Designing a nanobody against a YdhG-like domain-containing protein

The target is a YdhG-like domain-containing protein from Burkholderiales, and the sequence shown may be one domain of it: MVTLDEAIKWGHLVYLSNGPVLLIRAEESRVLFGFWRGQRLREMDPLLKPGGKYEMATKEFREGDEVNAVLSRRLAKEAVRLNKTLGDPTKL
The starting binder is a nanobody, numbered sequentially from its first residue: QVQLVETGGGLVQPGGSLRLSCTASGFTFSILASTWYRQAPGKQRELVAVIIPIIGFINYTDSVRGRFTISRDNTKNMVYLQMNSLKPEDTAVYYCNVNAQDSWGQGTQVTVSS

Computed backbone of the complex, before any changes:
Amino acid sequence: MVTLDEAIKWGHLVYLSNGPVLLIRAEESRVLFGFWRGQRLREMDPLLKPGGKYEMATKEFREGDEVNAVLSRRLAKEAVRLNKTLGDPTKL
Amino acid sequence: QVQLVETGGGLVQPGGSLRLSCTASGFTFSILASTWYRQAPGKQRELVAVIIPIIGFINYTDSVRGRFTISRDNTKNMVYLQMNSLKPEDTAVYYCNVNAQDSWGQGTQVTVSS
Repeated sequence: MVTLDEAIKWGHLVYLSNGPVLLIRAEESRVLFGFWRGQRLREMDPLLKPGGKYEMATKEFREGDEVNAVLSRRLAKEAVRLNKTLGDPTKL
Repeated sequence: QVQLVETGGGLVQPGGSLRLSCTASGFTFSILASTWYRQAPGKQRELVAVIIPIIGFINYTDSVRGRFTISRDNTKNMVYLQMNSLKPEDTAVYYCNVNAQDSWGQGTQVTVSS
């Protein structure tokens, strides 16, 4: 099973496994769901938009949006696997 | 910010059970991570259980694994902690949180003693 450590960094909930994996950031009218290696995950989920530092990509959820939990779990598992094989995404 | 209200604590004998409830508000409750923490006198607040619905993740600190169950009711915006086989070591004020926000509710006291 994916092992994730929870941390609060920069006002966000950040999940860690061999470095940062994903964040969930609640904003006034949306929730951002992002991955530090999200650019590599875009084949699995083209809705992830590149942006920010490192290989980050994020997508947003607004009230009424459908959440694909199966896909989201697969993204998280792949992101953890990438950290394990490639190392901390903030250290190049 | 999300406002949090914890209920369901009380005094119980060792081996007993309690169900804690947490009411949260906000339009994004169904996506955000929900957590339970506890703090015993003179100790730091510690993570007890986490559920992250968007990725289908549930985890527990080792000392409660197999005894406690975190769950959610998205239609009622409720987070629960079912606590079974309670031990004196579980005595603490229990707090819920949503997405690790900086503000906390008053918590709910759980006391396990004979």
The structures and the verdicts on binding below are all computed predictions; no laboratory measurement of affinity supports them.

The first variant is F27N/A100W, made on the starting design, which serves as the reference until something replaces it. The pair is predicted to destabilize the complex, so the reference stays. In the reference, F27 in CDR1 lies against the target's S29, R30, R62 and E63, while A100 in CDR3 sits against I8 and L13 on the target's strands. The model does not settle on a pose for the variant, so its new contacts cannot be read. A likely reason is size: tryptophan is far bulkier than the alanine it replaces. The loss of the aromatic ring at 27 may matter as well, and the two effects cannot be separated.

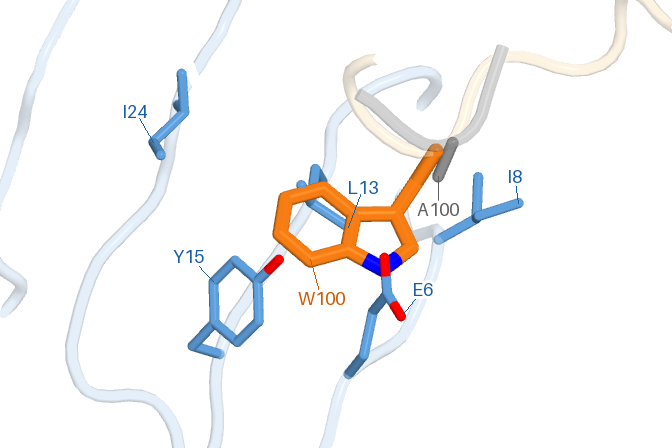
A100W, with the old side chain in gray, the new one in orange and the target's E6, I8, L13, Y15 and I24 in blue. In every panel, a dashed line is a polar contact in that particular model; some don't hold up in repeat predictions, and the text doesn't count them.

The next variant changes one CDR3 residue, D102P. It is predicted to stabilize the complex and becomes the new reference. Neither D102 nor P102 has a lasting contact with the target, and the only gain is elsewhere, where the binder's F57 now touches the target's V2. The contacts therefore explain little. One possibility is that losing a negative charge helps, since the target has acidic residues of its own, E27 among them.

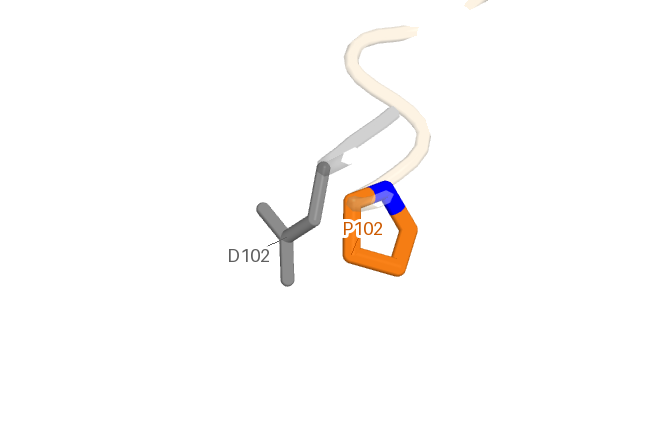
D102P, with no target residue close enough to be drawn.

I54Y/N99I is built on that reference, and it is expected to hurt binding badly; the reference is kept. Before the change, I54 in CDR2 rests among the target's F33, F61, V67 and S72. N99 in CDR3 touches L13 and I24, and its side chain hydrogen-bonds to the backbone of I24. No reliable pose emerges for the variant. Isoleucine at 99 cannot make a side-chain hydrogen bond, which may be part of the cost, but tyrosine at 54 arrives at the same time and could be equally to blame.

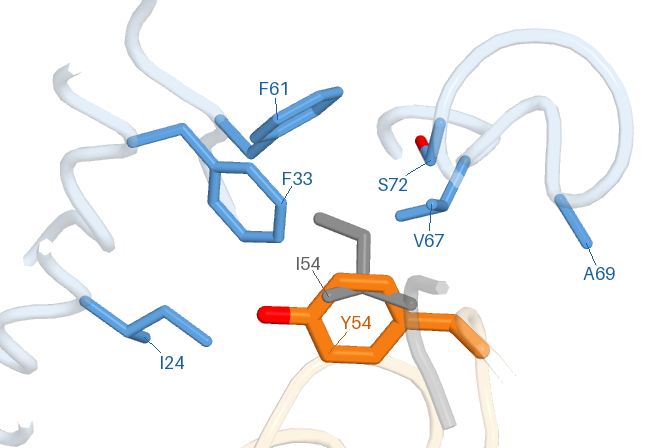
I54Y beside the target's I24, F33, F61, V67, A69 and S72.

S30P/I52L changes CDR1 and CDR2 together. This variant is predicted to stabilize the complex, and it takes over as the reference. S30 had no steady partner, whereas P30 lies against the target's F61 and V67. At 52, the contact moves from Y15 to L13. The whole pose shifts: L32 gains I24, F33 and F61, while I31 gives up V31, F61 and V67. The likely benefit is a better covering of the target's greasy surface, though the result belongs to the pair and not to either change alone.

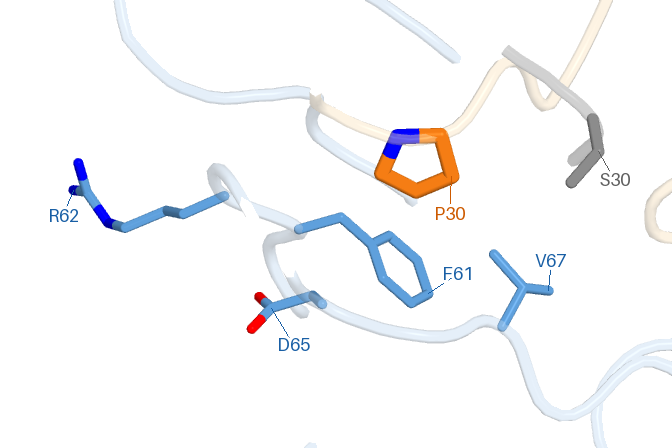
S30P, with the target's F61, R62, D65 and V67.

S34A, in CDR1, is predicted to leave the complex about as stable as before, so the reference does not change. Neither serine nor alanine at 34 holds a steady contact with the target. Around it, I54 gains F61 and I55 gains S72, while N99 loses I24. A small change at a residue without a target partner would plausibly matter little.

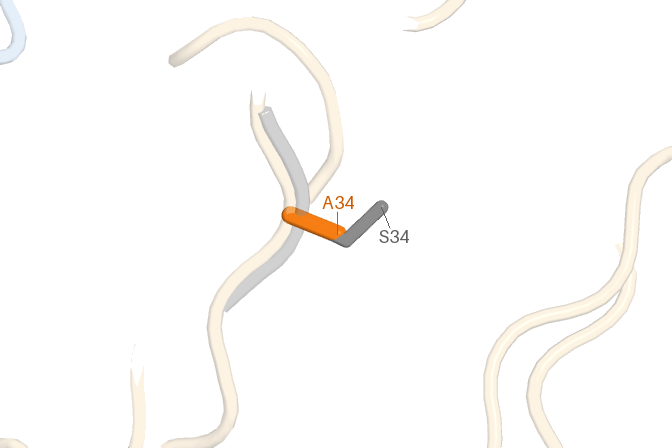
S34A, with no target residue close enough to be drawn.

With F57Y, in CDR2, predicted stability again stays level, and the reference is retained. F57 sits against the target's V2, L4 and Y15. Y57 keeps V2 and Y15, loses L4, and hydrogen-bonds through its side chain to the backbone of V2. Tyrosine keeps the aromatic ring and adds a hydroxyl, so the new bond may simply offset the lost contact.

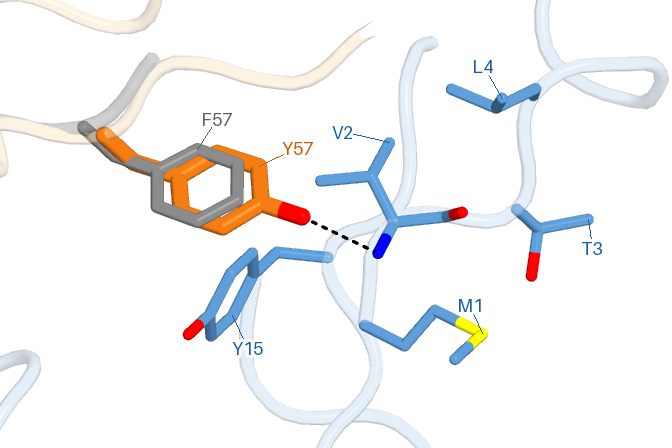
F57Y near the target's M1, V2, T3, L4 and Y15.

P102G returns to the CDR3 position changed earlier. It is expected neither to help nor to hurt, and P102 stays in the reference. The proline only grazes the target's A26, and the glycine has no steady contact. Since both residues lack the aspartate's charge, the result fits the idea that losing the charge matters more than gaining proline, though it does not prove it.

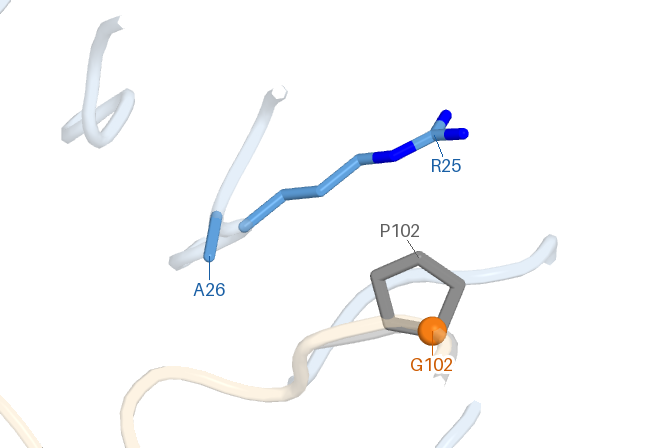
P102G near the target's R25 and A26.

S34A/F57Y combines two changes already seen singly. Together they are predicted to make no real difference, and the reference stands. A34 still has no steady partner. Y57 now hydrogen-bonds to the side chain of the target's E6 and rests against E6 and Y15, giving up V2 and L4. I54 gains F61, and N99 loses I24. As before, a polar gain at 57 seems to be balanced by lost contacts.

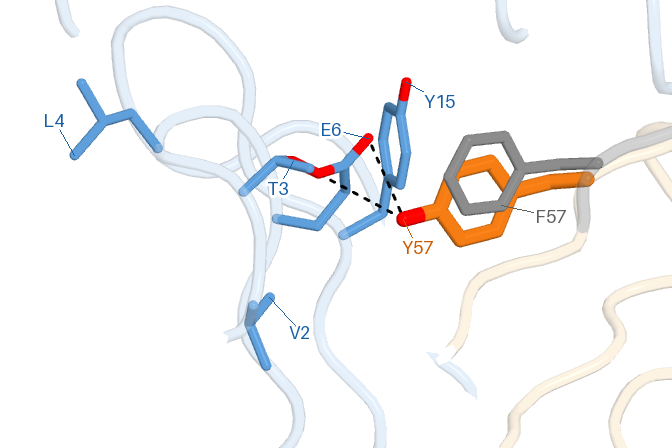
F57Y in the S34A/F57Y variant, with the target's V2, T3, L4, E6 and Y15.

F57Y/I58E/A100S is predicted to destabilize the complex, and the reference is unchanged. Here Y57 keeps only Y15 and forms no hydrogen bond. E58, like I58 before it, has no steady contact. A100 had rested on the target's H12 and L13; S100 sits only loosely near G11, H12, L13, I24 and A26. The added negative charge at 58 may be unwelcome near a target surface that carries D5 and E6, but three changes came together and none can be singled out.

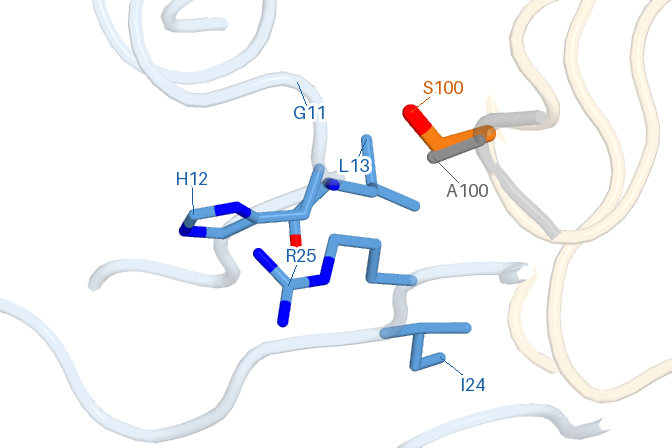
A100S near the target's G11, H12, L13, I24 and R25.

I54N/I55L alters two neighbors in CDR2, and it is expected to hurt; the reference holds. I54 had lain against F33, V67 and S72; N54 keeps V67, adds A69 and loses the other two. I55 had touched Y15, L22 and A76, while L55 touches F33, S72 and A76. F57 also gains A76. Asparagine's polar side chain probably suits this greasy patch less well than isoleucine does, although the leucine may contribute to the loss.

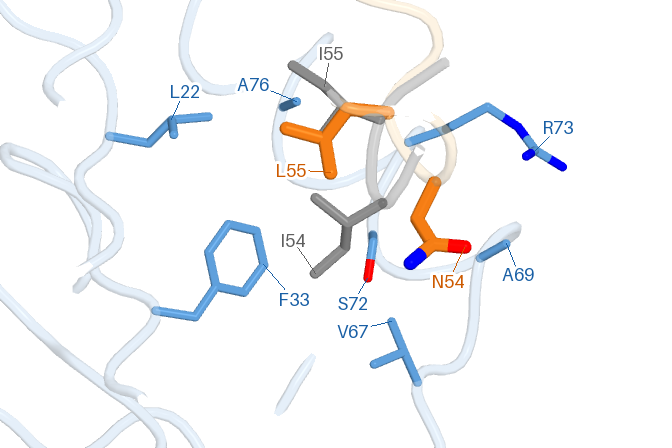
I54N and I55L, with the target's L22, F33, V67, A69, S72, R73 and A76.

A33S/F57Y/A100S is predicted to stabilize the complex strongly, and it becomes the new reference. S33 rests on the target's I24, which A33 only grazed. Y57 hydrogen-bonds to the E6 side chain and to the backbone of L4, while lying against L4, E6 and Y15. S100 gives up H12 and L13 but hydrogen-bonds through its side chain to the backbone of I24. V50 and L52 both gain Y15 and I54 gains F61, while Y37 loses I8 and I55 loses Y15. The added hydrogen bonds are a plausible source of the gain. F57Y and A100S also appeared in the weaker variant with I58E, so their value seems to depend on what accompanies them.

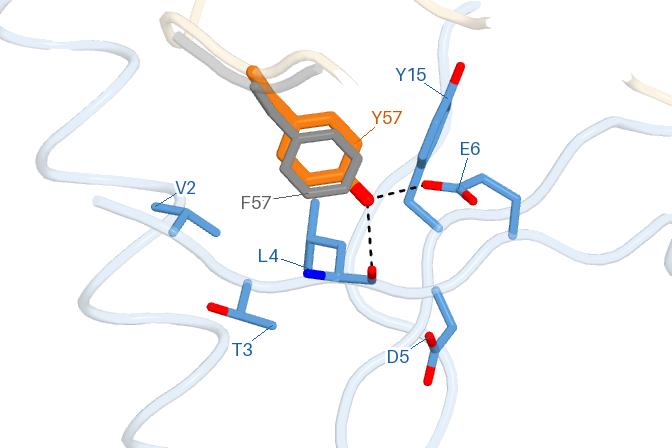
F57Y in the A33S/F57Y/A100S variant, with the target's V2, T3, L4, D5, E6 and Y15.

I55Y, tried alone on this new reference, is predicted to destabilize the complex, so I55 remains. The isoleucine sits against S72, R73 and A76 on the target's helix. Y55 keeps A76, reaches M1, V2, L4, K77 and V80, and hydrogen-bonds to the backbone of V2. Meanwhile L32 swaps V31 for V67, S33 loses I24, I54 loses F61, and F29 gains E63. The larger side chain finds plenty of partners of its own, but probably disturbs its neighbors in doing so.

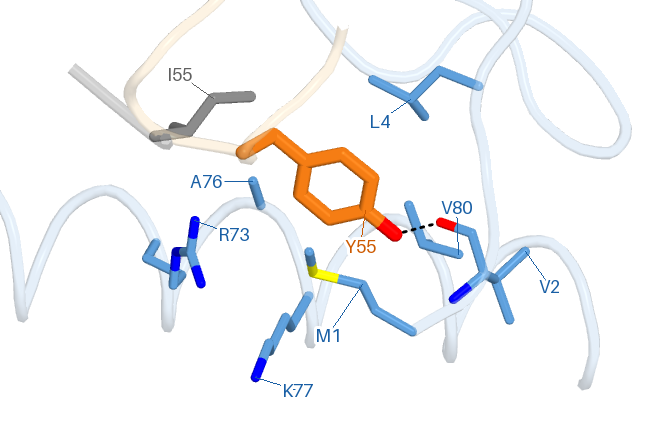
I55Y, with the target's M1, V2, L4, R73, A76, K77 and V80.

I55Y/Y57I/N99H is expected to hurt binding badly, and the reference is kept. It puts at risk I55's place on the helix, Y57's hydrogen bonds to E6 and the L4 backbone, and N99, whose backbone now pairs with that of A26 while the residue touches V31. The variant's pose is too uncertain to show what replaces them. Isoleucine at 57 cannot form tyrosine's side-chain hydrogen bonds, a probable cost, but the three changes cannot be told apart.

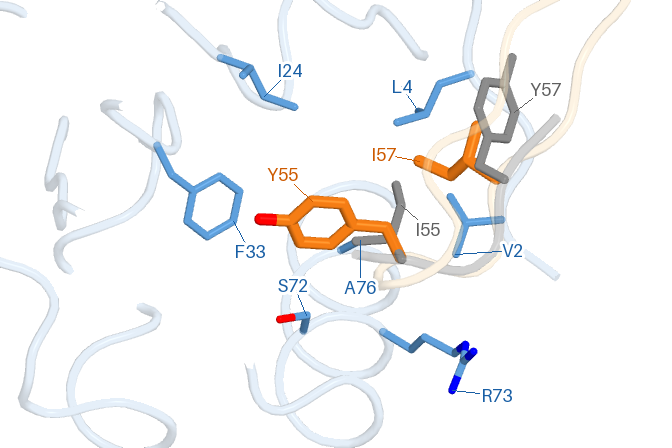
I55Y and Y57I, with the target's V2, L4, I24, F33, S72, R73 and A76.

P30N/L52V revisits two positions changed earlier, and it is predicted to destabilize the complex strongly. The reference survives. N30 hydrogen-bonds through its side chain to the backbone of D65 and keeps V67, but loses F61. L52 had rested on Y15 and I24; V52 only skims I24. L32 gains V67, S33 loses I24, and Y57 no longer lies against E6. Valine is shorter than leucine and may not reach far enough, though the share of each change is unknown.

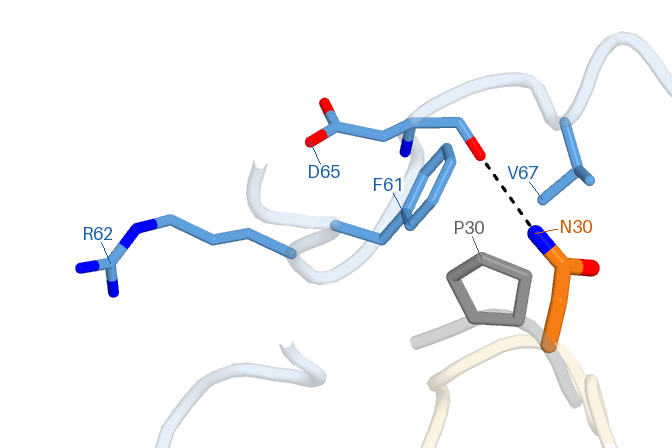
P30N near the target's F61, R62, D65 and V67.

Y57H is predicted to leave stability about the same, and Y57 is retained. H57 still touches L4 and Y15 and still hydrogen-bonds to E6, but it loses the bond to the L4 backbone. The side chain of N59 takes up a bond to that same backbone. Histidine is also aromatic and able to hydrogen-bond, which probably explains why so little changes.

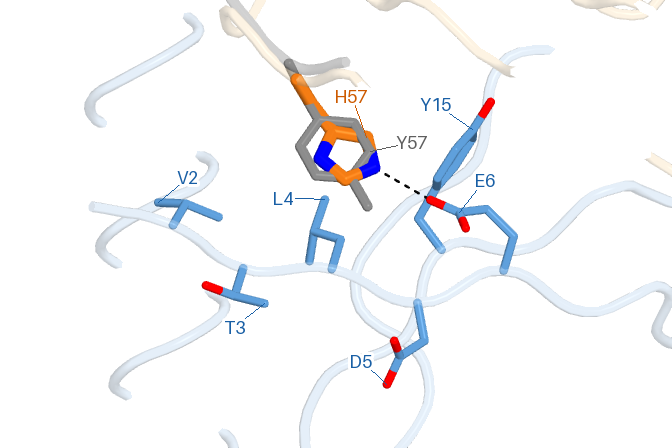
Y57H, with the target's V2, T3, L4, D5, E6 and Y15.

N99V changes a single CDR3 residue, and it is expected to hurt badly; N99 stays. The backbone pairing with A26 and the contact with V31 disappear, and V99 lies against L13 and I24 instead. S33 loses I24, L47 loses E6 and V50 loses Y15. Since any residue can offer its backbone, the lost pairing suggests that the greasy side chain makes the loop settle differently.

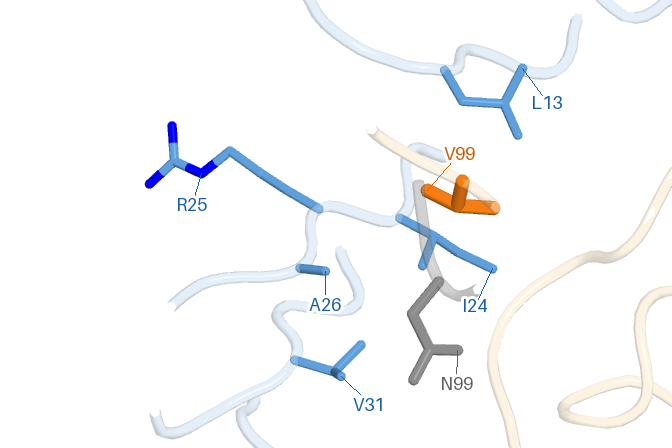
N99V, with the target's L13, I24, R25, A26 and V31.

The best design overall is therefore the reference that came from A33S/F57Y/A100S. It also carries S30P, I52L and D102P, and it is predicted to bind far better than the starting nanobody. Its sequence is: QVQLVETGGGLVQPGGSLRLSCTASGFTFPILSSTWYRQAPGKQRELVAVILPIIGYINYTDSVRGRFTISRDNTKNMVYLQMNSLKPEDTAVYYCNVNSQPSWGQGTQVTVSS

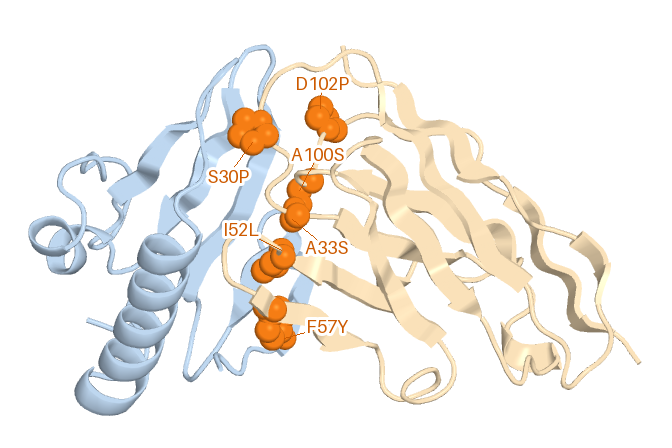
The whole final complex, with the target in pale blue, the binder in pale orange and the side chains that differ from the start as orange spheres.

What does this target want from a binder? The predictions favor greasy, well-fitted side chains over its apolar surface. P30, L32 and I54 cover the region around F61, V67 and F33, while I55 sits on the helix at S72, R73 and A76. Isoleucine is the best residue tried at 54 and 55. Tyrosine at 55 is predicted to hurt by itself; the other replacements at these two positions were tested only in company. Leucine at 52, facing Y15 and I24, looks better than valine, but it was always changed along with residue 30.

Position 57 favors an aromatic side chain that can also hydrogen-bond near E6 and L4. Tyrosine and histidine score alike there, and phenylalanine did no worse before the other changes arrived. Serines at 33 and 100 belong to the most successful combination, so their separate worth is unknown. N99 is the clearest residue to keep, because valine alone is predicted to cost a great deal. At 102, the predictions favor leaving out the aspartate, with proline and glycine about equal.

The things to avoid are a greasy side chain at 99, a bulky one at 55 and, more tentatively, a polar one at 54, a very large one at 100 or an added negative charge at 58.